Student: The target is a response regulator receiver domain-containing protein from Bacteroidota, possibly just one domain of it.

Target sequence: MKRKLNSILLVDDDPDDNFYHQIVINKMNMVNQIDIAANGIEALAYLKKEECVAPDIIFLDLNMPKMNGWEFLEEYKHLGISVKAKVLIVILTTSANPDDIKRAKEIEDVTGFETKPLTKELLREILEQHFQDYL

Starting minibinder: MSEEDKIEELLKRIISILPENPDEWSDEVLELIYEFLKEMRRQGIDDETIRYFQKLIRRLLEEADEKEEKKEEKSQ

Here is the predicted structure of the unmutated complex.
């Protein structure tokens, strides 16, 4: 890559998935920093910090305690344009429920809907489709 | 007792691959790690034990990287 992404935010309460996805992303040597939020409340707090540089990608799980992925997306749409214009949101979840896929397609902020686990091939596809200038 | 044998078999495969070829992690190796973690949780192994194995895997990766760096620094 000519340029690495600045950061990726994993929004997922599952410690095994977070551990695995950090390994996969790091093996791609594609990003400077990976941050983790265990639910939607932590993710919103992360994005609202004055000193936070918005992540390039958010991988968002739907099933989380306290604030689930759908509830996070409802709050996220009210964030400032400078944050939202630079952030790619990909839903990453355990199953491809047809109702959830349809619902995700209706949300303007959502770029993709994929099933776990995150693979090197999916990451490469995201880079080619959305970050070609970095390759 | 096949379930306990499956976890042990997966762990042995991971350990044998990680120390020997850290830079050659294929999708197959990564899938073994994922399967190992998920199998432990499926069998009801507690979170503290699963996190111990996560830390062990991370440490093995770090040790392999450190050994490679030291060899390169000492070579002429």
């Amino acid at each position: 890559m000519k340029r690495k992404l600045n950061s990726i935010l994993l929004v997922d309460d599952d410690p095994d998935d977070n551990f695995y996805h950090q390994i996969v992303i790091n093996k791609m040597n594609m990003v400077n920093q990976i941050d983790i939020a265990a639910n939607g409340i932590e993710a919103l707090a992360y994005l609202k910090k004055e000193e936070c540089v918005a992540p390039d990608i958010i991988f968002l799980d739907l099933n989380m305690p306290k604030m689930n992925g759908w509830e996070f997306l409802e709050e996220y749409k009210h964030l400032g344009i400078s944050v939202k214009a630079k952030v790619l949101i990909v839903i990453l979840t355990t199953s491809a429920n047809p109702d959830d896929i349809k619902r995700a397609k209706e949300i303007e902020d959502v770029t993709g809907f994929e099933t776990k686990p995150l693979t090197k091939e999916l990451l490469r596809e995201i880079l080619e489709q959305h970050f070609q200038d970095y390759l | 007792m096949s379930e306990e044998d499956k976890i042990e078999e997966l762990l042995k495969r991971i350990i044998s691959i990680l120390p020997e070829n850290p830079d050659e992690w294929s999708d197959e190796v990564l899938e073994l790690i994922y399967e190992f973690l998920k199998e432990m949780r499926r069998q009801g192994i507690d979170d503290e034990t699963i996190r111990y194995f996560q830390k062990l895997i991370r440490r093995l990766l770090e040790e392999a990287d450190e050994k490679e760096e030291k060899k390169e620094e000492k070579s002429q």

Tutor: All structures and outcomes here are computed predictions, untested by experiment.

Student: The first round is p.Asp23Gly, in a binder loop where the aspartate only grazes the target's Lys27. Is complex formation predicted to be favoured or disfavoured?

Tutor: Favoured. Gly23 makes a backbone hydrogen bond to Lys27, perhaps because glycine lets the loop adopt a shape that aspartate resists. This becomes the best design so far, and each round builds on whichever design holds that place.

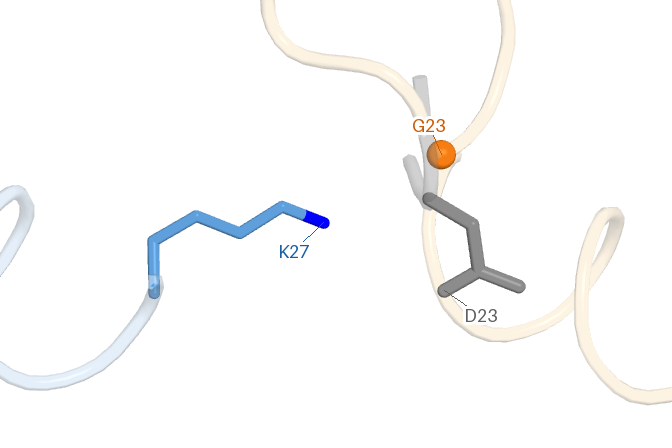
p.Asp23Gly beside the target's Lys27, with the old side chain gray, the new one orange and target residues blue. In every panel, a dashed line is a polar contact in that particular model; a bond that most other predictions lack is treated as absent in the text.

Student: In the binder's helix 3, Glu66 has no steady target contact. Does p.Glu66Ala make a better binder in the predictions?

Tutor: No, it's about the same. Alanine makes no contact either, so the charge seems dispensable. The mutation is set aside.

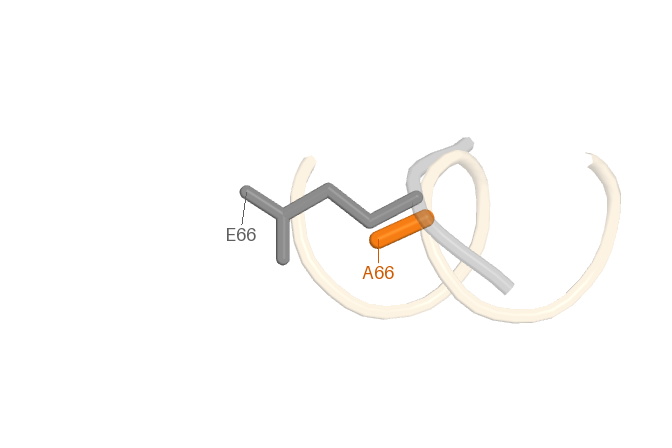
p.Glu66Ala, with no target residue close enough to draw.

Student: Next come p.Leu30Val, p.Leu37Val and p.Leu61Phe together. In helix 2, Leu30 touches the target's Tyr20 and Lys120, and Leu37 its Asp16 and Phe19. In helix 3, Leu61 meets its Ile23. Is predicted binding preserved, improved or reduced?

Tutor: Greatly reduced, so the leucines stay. Val30 keeps Tyr20 but trades Lys120 for the target's Ile23 and Lys27. Val37 keeps its partners, and Phe61 adds the target's Asn26 and Lys27. The binder's Lys38 loses its salt bridge to the target's Asp14. Resizing these hydrophobic side chains may disturb the fit, but no single mutation can be blamed.

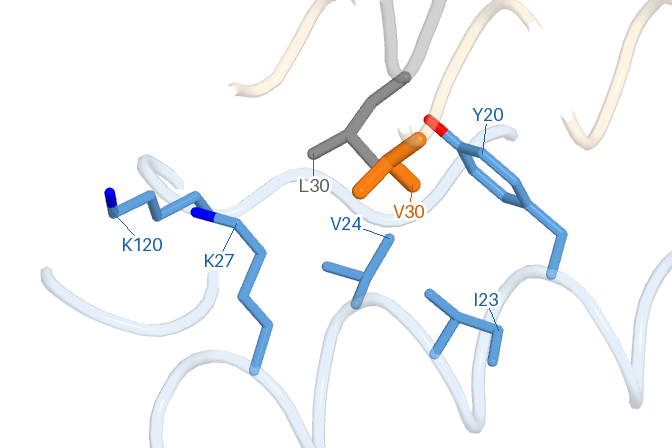
p.Leu30Val with the target's Tyr20, Ile23, Val24, Lys27 and Lys120.

Student: Glu31, in helix 2, just brushes the target's Tyr20. Is modelled binding tighter or looser after p.Glu31Ile?

Tutor: Neither, really. Ile31 rests against the target's Thr119, while the binder's Asp27 exchanges its salt bridge with the target's Lys120 for other contacts. Gains and losses may cancel, and Glu31 stays.

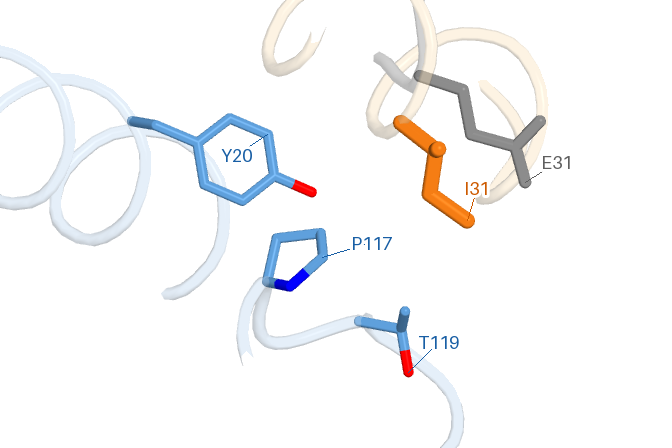
p.Glu31Ile with the target's Tyr20, Pro117 and Thr119.

Student: The binder's Leu37 lies against the target's Asp16 and Phe19, Lys38 pairs with its Asp14 and Asp17, and Asp65 with its Lys27. With p.Leu37Tyr, p.Lys38Ser and p.Asp65Lys, is the binder expected to hold on differently?

Tutor: Yes, its predicted hold is far weaker, and the set is dropped. No reliable binding arrangement emerges, so there are no new contacts to read. Lost charge pairing, lysine facing lysine, and a crowded tyrosine are all plausible causes.

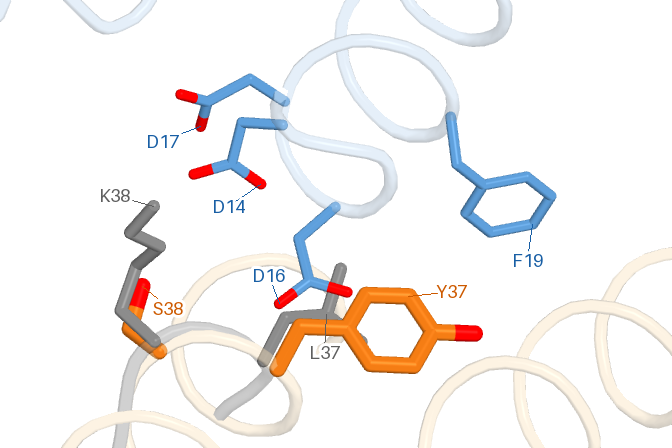
p.Leu37Tyr and p.Lys38Ser with the target's Asp14, Asp16, Asp17 and Phe19.

Student: Arg41, in helix 2, forms a salt bridge with the target's Asp16. Does p.Arg41Ile favour or disfavour the predicted complex?

Tutor: It disfavours it, so Arg41 stays. Isoleucine touches Asp16 but cannot pair with its charge. The binder's Tyr34 also loses its hydrogen bond to the target's Asp17, and Lys38 its bridge to Asp14. The arginine may steady the whole network at this acidic patch.

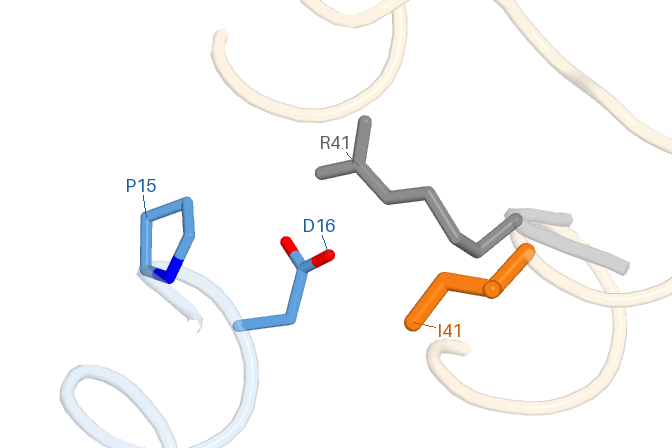
p.Arg41Ile with the target's Pro15 and Asp16.

Student: Besides bonding to Asp17, the binder's Tyr34 packs against the target's Tyr20 and Pro117. Does p.Tyr34Met give a better predicted binder?

Tutor: No, a far worse one, which cannot be placed confidently on the target. Methionine lacks both the ring for packing and the hydroxyl for hydrogen bonding, and either could matter. Tyr34 stays.

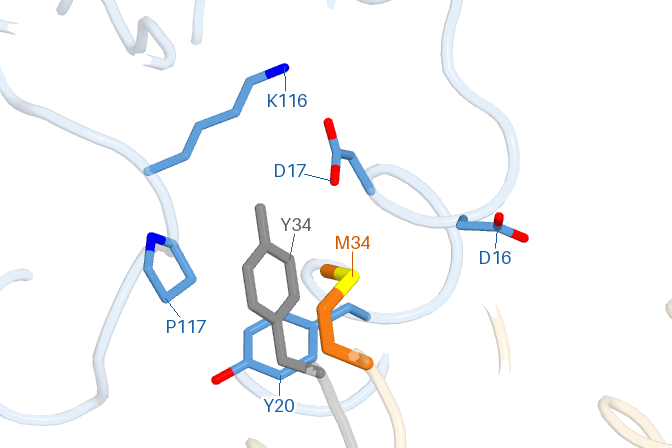
p.Tyr34Met with the target's Asp16, Asp17, Tyr20, Lys116 and Pro117.

Student: Asp27, in helix 2, pairs with the target's Lys120. Is computed binding preserved, improved or reduced following p.Asp27Trp?

Tutor: Preserved. Tryptophan lies against the target's Lys27, Met28 and Lys120, though the binder's Leu30 loses some contacts. New packing may offset the missing salt bridge. Asp27 is retained.

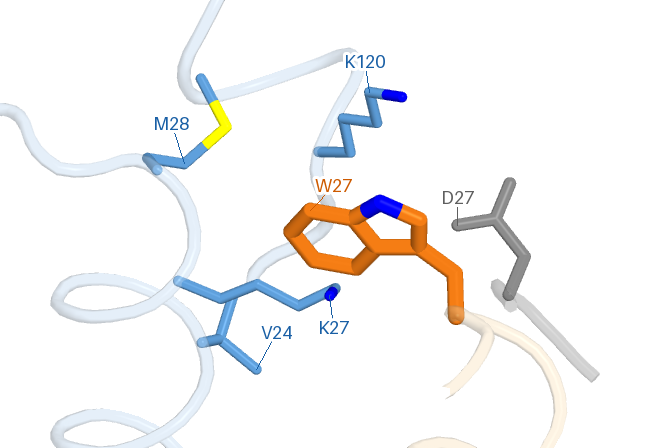
p.Asp27Trp with the target's Val24, Lys27, Met28 and Lys120.

Student: Gln54, in helix 3, hydrogen-bonds to the target's Asp16 and touches its Phe19. Tighter or looser predicted binding after p.Gln54Lys?

Tutor: Tighter. Lys54 packs against both and forms a salt bridge with Asp16, while the binder's Arg41 now packs against Asp16 too. Lysine probably suits this spot because its hydrocarbon stem can lie along the ring while its charged tip meets the acid. This is now the best design so far.

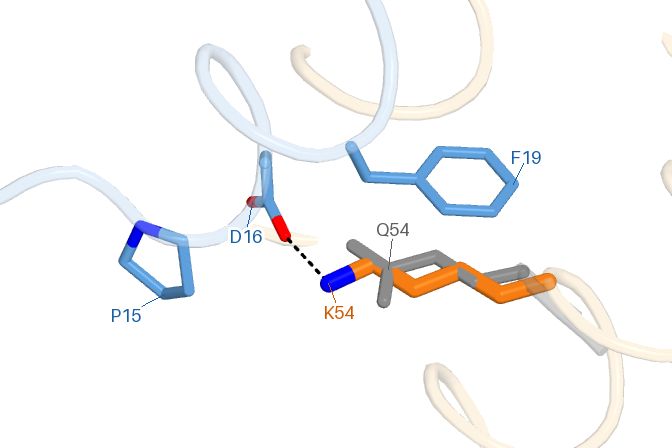
p.Gln54Lys with the target's Pro15, Asp16 and Phe19.

Student: Along helix 3, Lys54 has those contacts, Arg58 touches the target's Phe19, and Leu61 its Ile23. If we swap in p.Lys54Arg, p.Arg58Met and p.Leu61Tyr, does the modelled hold change?

Tutor: Yes, it weakens, and none is kept. Arg54 still bridges to Asp16 and packs against the target's Pro15 and Phe19. Met58 touches Phe19 and Ile23, while Tyr61 leaves Ile23 for the target's Lys27. The binder's Trp25 loses its backbone hydrogen bond to the target's Lys120. Both sets with an aromatic at position 61 fare badly, hinting at crowding, but neither isolates it.

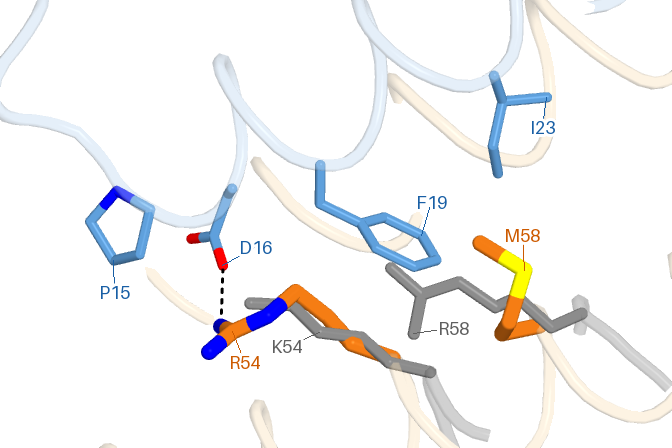
p.Lys54Arg and p.Arg58Met with the target's Pro15, Asp16, Phe19 and Ile23.

Student: Ile7, in helix 1, makes no lasting target contact. Is complex formation predicted to be favoured or disfavoured by p.Ile7Leu?

Tutor: Neither. Leucine also stays clear of the target, and so similar a side chain probably leaves the fold alone. Ile7 remains.

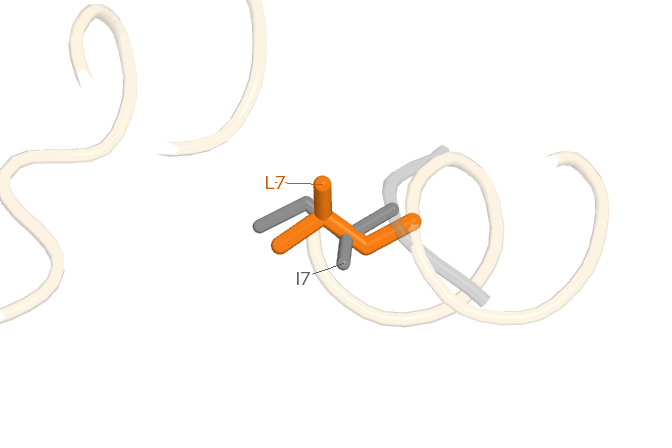
p.Ile7Leu, with no target residue near enough to show.

Student: The binder's loop residue Trp25 packs against the target's Ile23 and Lys27, and has that backbone bond to Lys120. Does p.Trp25Val make a better binder, as modelled?

Tutor: No, it's no different. Valine gives up Ile23 but keeps the Lys27 contact and the backbone bond, suggesting the large ring is optional. It isn't carried forward.

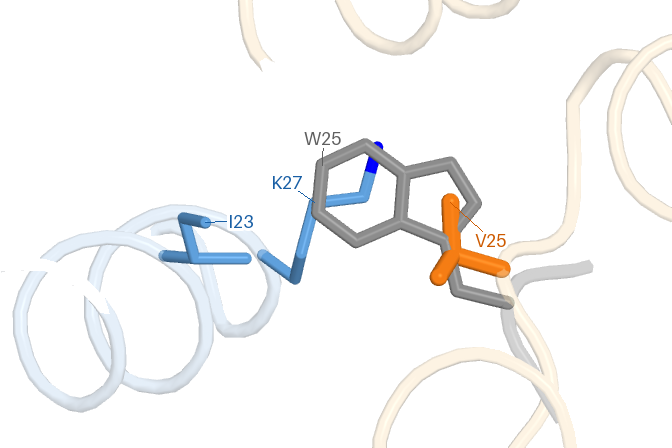
p.Trp25Val with the target's Ile23 and Lys27.

Student: Now p.Trp25Tyr, at that same contact site, comes with p.Val29Leu and p.Glu66Ala, whose original residues have no steady target contact. Is predicted binding preserved, improved or reduced?

Tutor: Improved, and all are carried into the best design so far. Tyr25 keeps tryptophan's contacts, while Leu29 and Ala66 make none, so contacts don't explain the gain. p.Glu66Ala alone was neutral earlier, which points toward the other mutations or the combination.

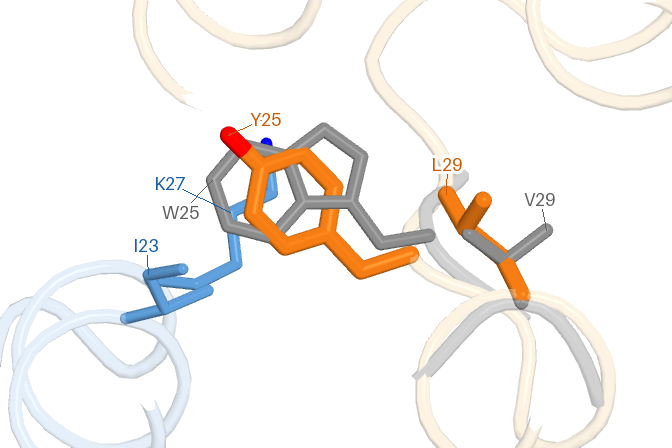
p.Trp25Tyr and p.Val29Leu with the target's Ile23 and Lys27.

Student: Glu62, in helix 3, doesn't steadily engage the target. Should we expect tighter or looser binding after p.Glu62Asn?

Tutor: Neither, really. Asparagine doesn't engage it either, so this charge appears to matter little. Glu62 stays.

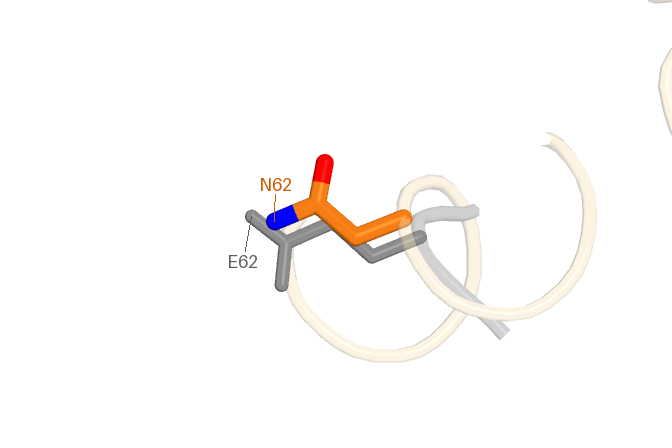
p.Glu62Asn, with no target residue within drawing range.

Student: The binder's Tyr34 still contacts the target's Asp17, Tyr20 and Pro117. With p.Tyr34Glu, is the binder predicted to hold on differently?

Tutor: Yes, far more weakly, with no dependable docked position. Glutamate would put negative charge near Asp17, but neutral methionine fared badly too, so losing tyrosine's ring and hydroxyl is the likelier shared cause. Tyrosine is kept.

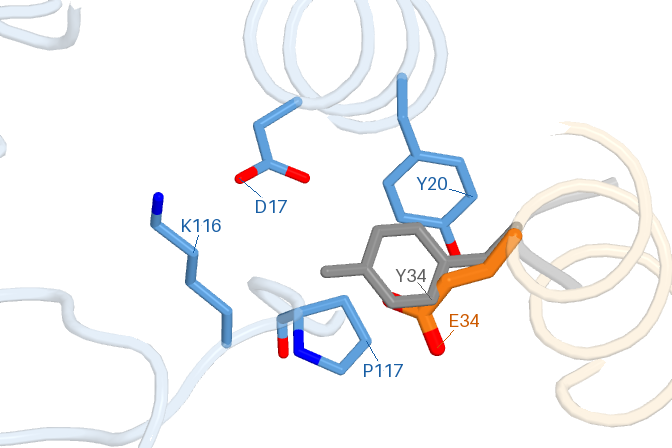
p.Tyr34Glu laid onto the earlier design's pose, with the target's Asp17, Tyr20, Lys116 and Pro117.

Student: Phe36, in helix 2, has no stable contact with the target. Does p.Phe36Tyr favour or disfavour the computed complex?

Tutor: It strongly disfavours it, so Phe36 stays. Tyr36 makes no target contact either, but the binder's Ile33 loses its packing against the target's Tyr20. That hardly explains so large a drop. Possibly the added hydroxyl unsettles the binder's own core.

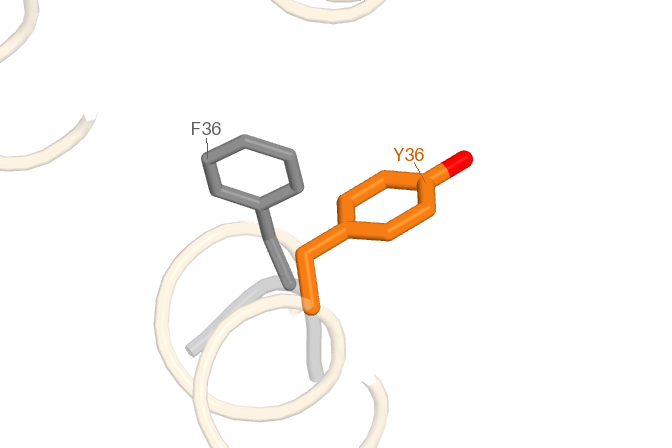
p.Phe36Tyr, with no target residue close enough to appear.

Student: The binder's Asp27 pairs with the target's Lys120 but sits near the like charge of its Glu121. Does p.Asp27Asn make a better predicted binder?

Tutor: No, much the same. Asn27 hydrogen-bonds to Glu121, and the binder's Glu24 forms salt bridges with the target's Lys120 and Arg124, perhaps compensating. As with tryptophan, the position looks tolerant. Asp27 stays.

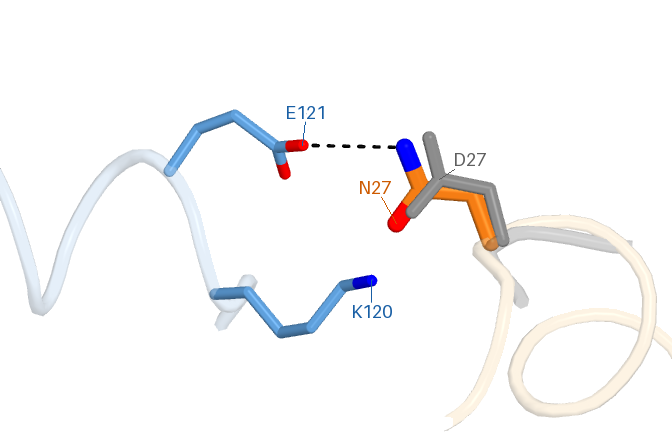
p.Asp27Asn with the target's Lys120 and Glu121.

Student: Which design is best overall?

Tutor: The one carrying p.Asp23Gly, p.Trp25Tyr, p.Val29Leu, p.Gln54Lys and p.Glu66Ala. It is predicted to bind far better than the start, with a confidently modelled interface.

Final sequence: MSEEDKIEELLKRIISILPENPGEYSDELLELIYEFLKEMRRQGIDDETIRYFKKLIRRLLEEADAKEEKKEEKSQ

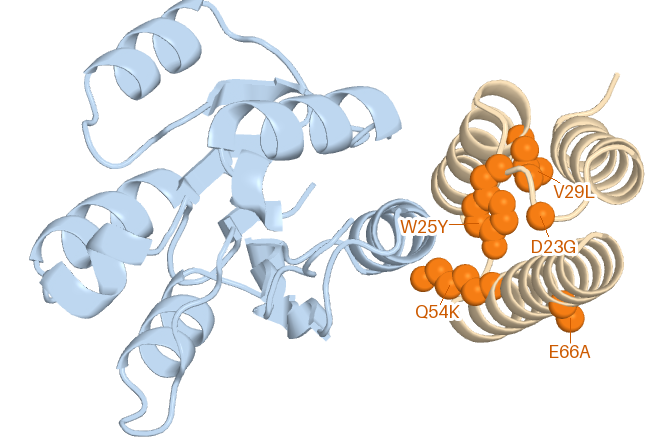
The final complex, with the target pale blue, the binder pale orange and side chains that differ from the start as orange spheres.

Student: What does this target want from a binder?

Tutor: The predictions favour positive side chains facing its acidic patch: the binder's Lys38 at Asp14 and Asp17, and Arg41 and Lys54 at Asp16. They favour tyrosine at binder position 34, bonding to Asp17 and packing against Tyr20 and Pro117.

The target's Phe19, Tyr20, Ile23 and Val24 are covered by the binder's hydrophobic Leu30, Ile33, Leu37, Ile57 and Leu61, helped by Arg58. The target's Lys27 takes a backbone bond from Gly23, packing from Tyr25 and a salt bridge from Asp65. Binder positions 25, 27 and 31 tolerate some variety.

The predictions argue against replacing the binder's Tyr34, removing the charge at position 41, or adding a hydroxyl to Phe36. Resizing the interface leucines or disrupting the charge pairs of Lys38 and Asp65 also looks risky, though that evidence comes only from combined mutations.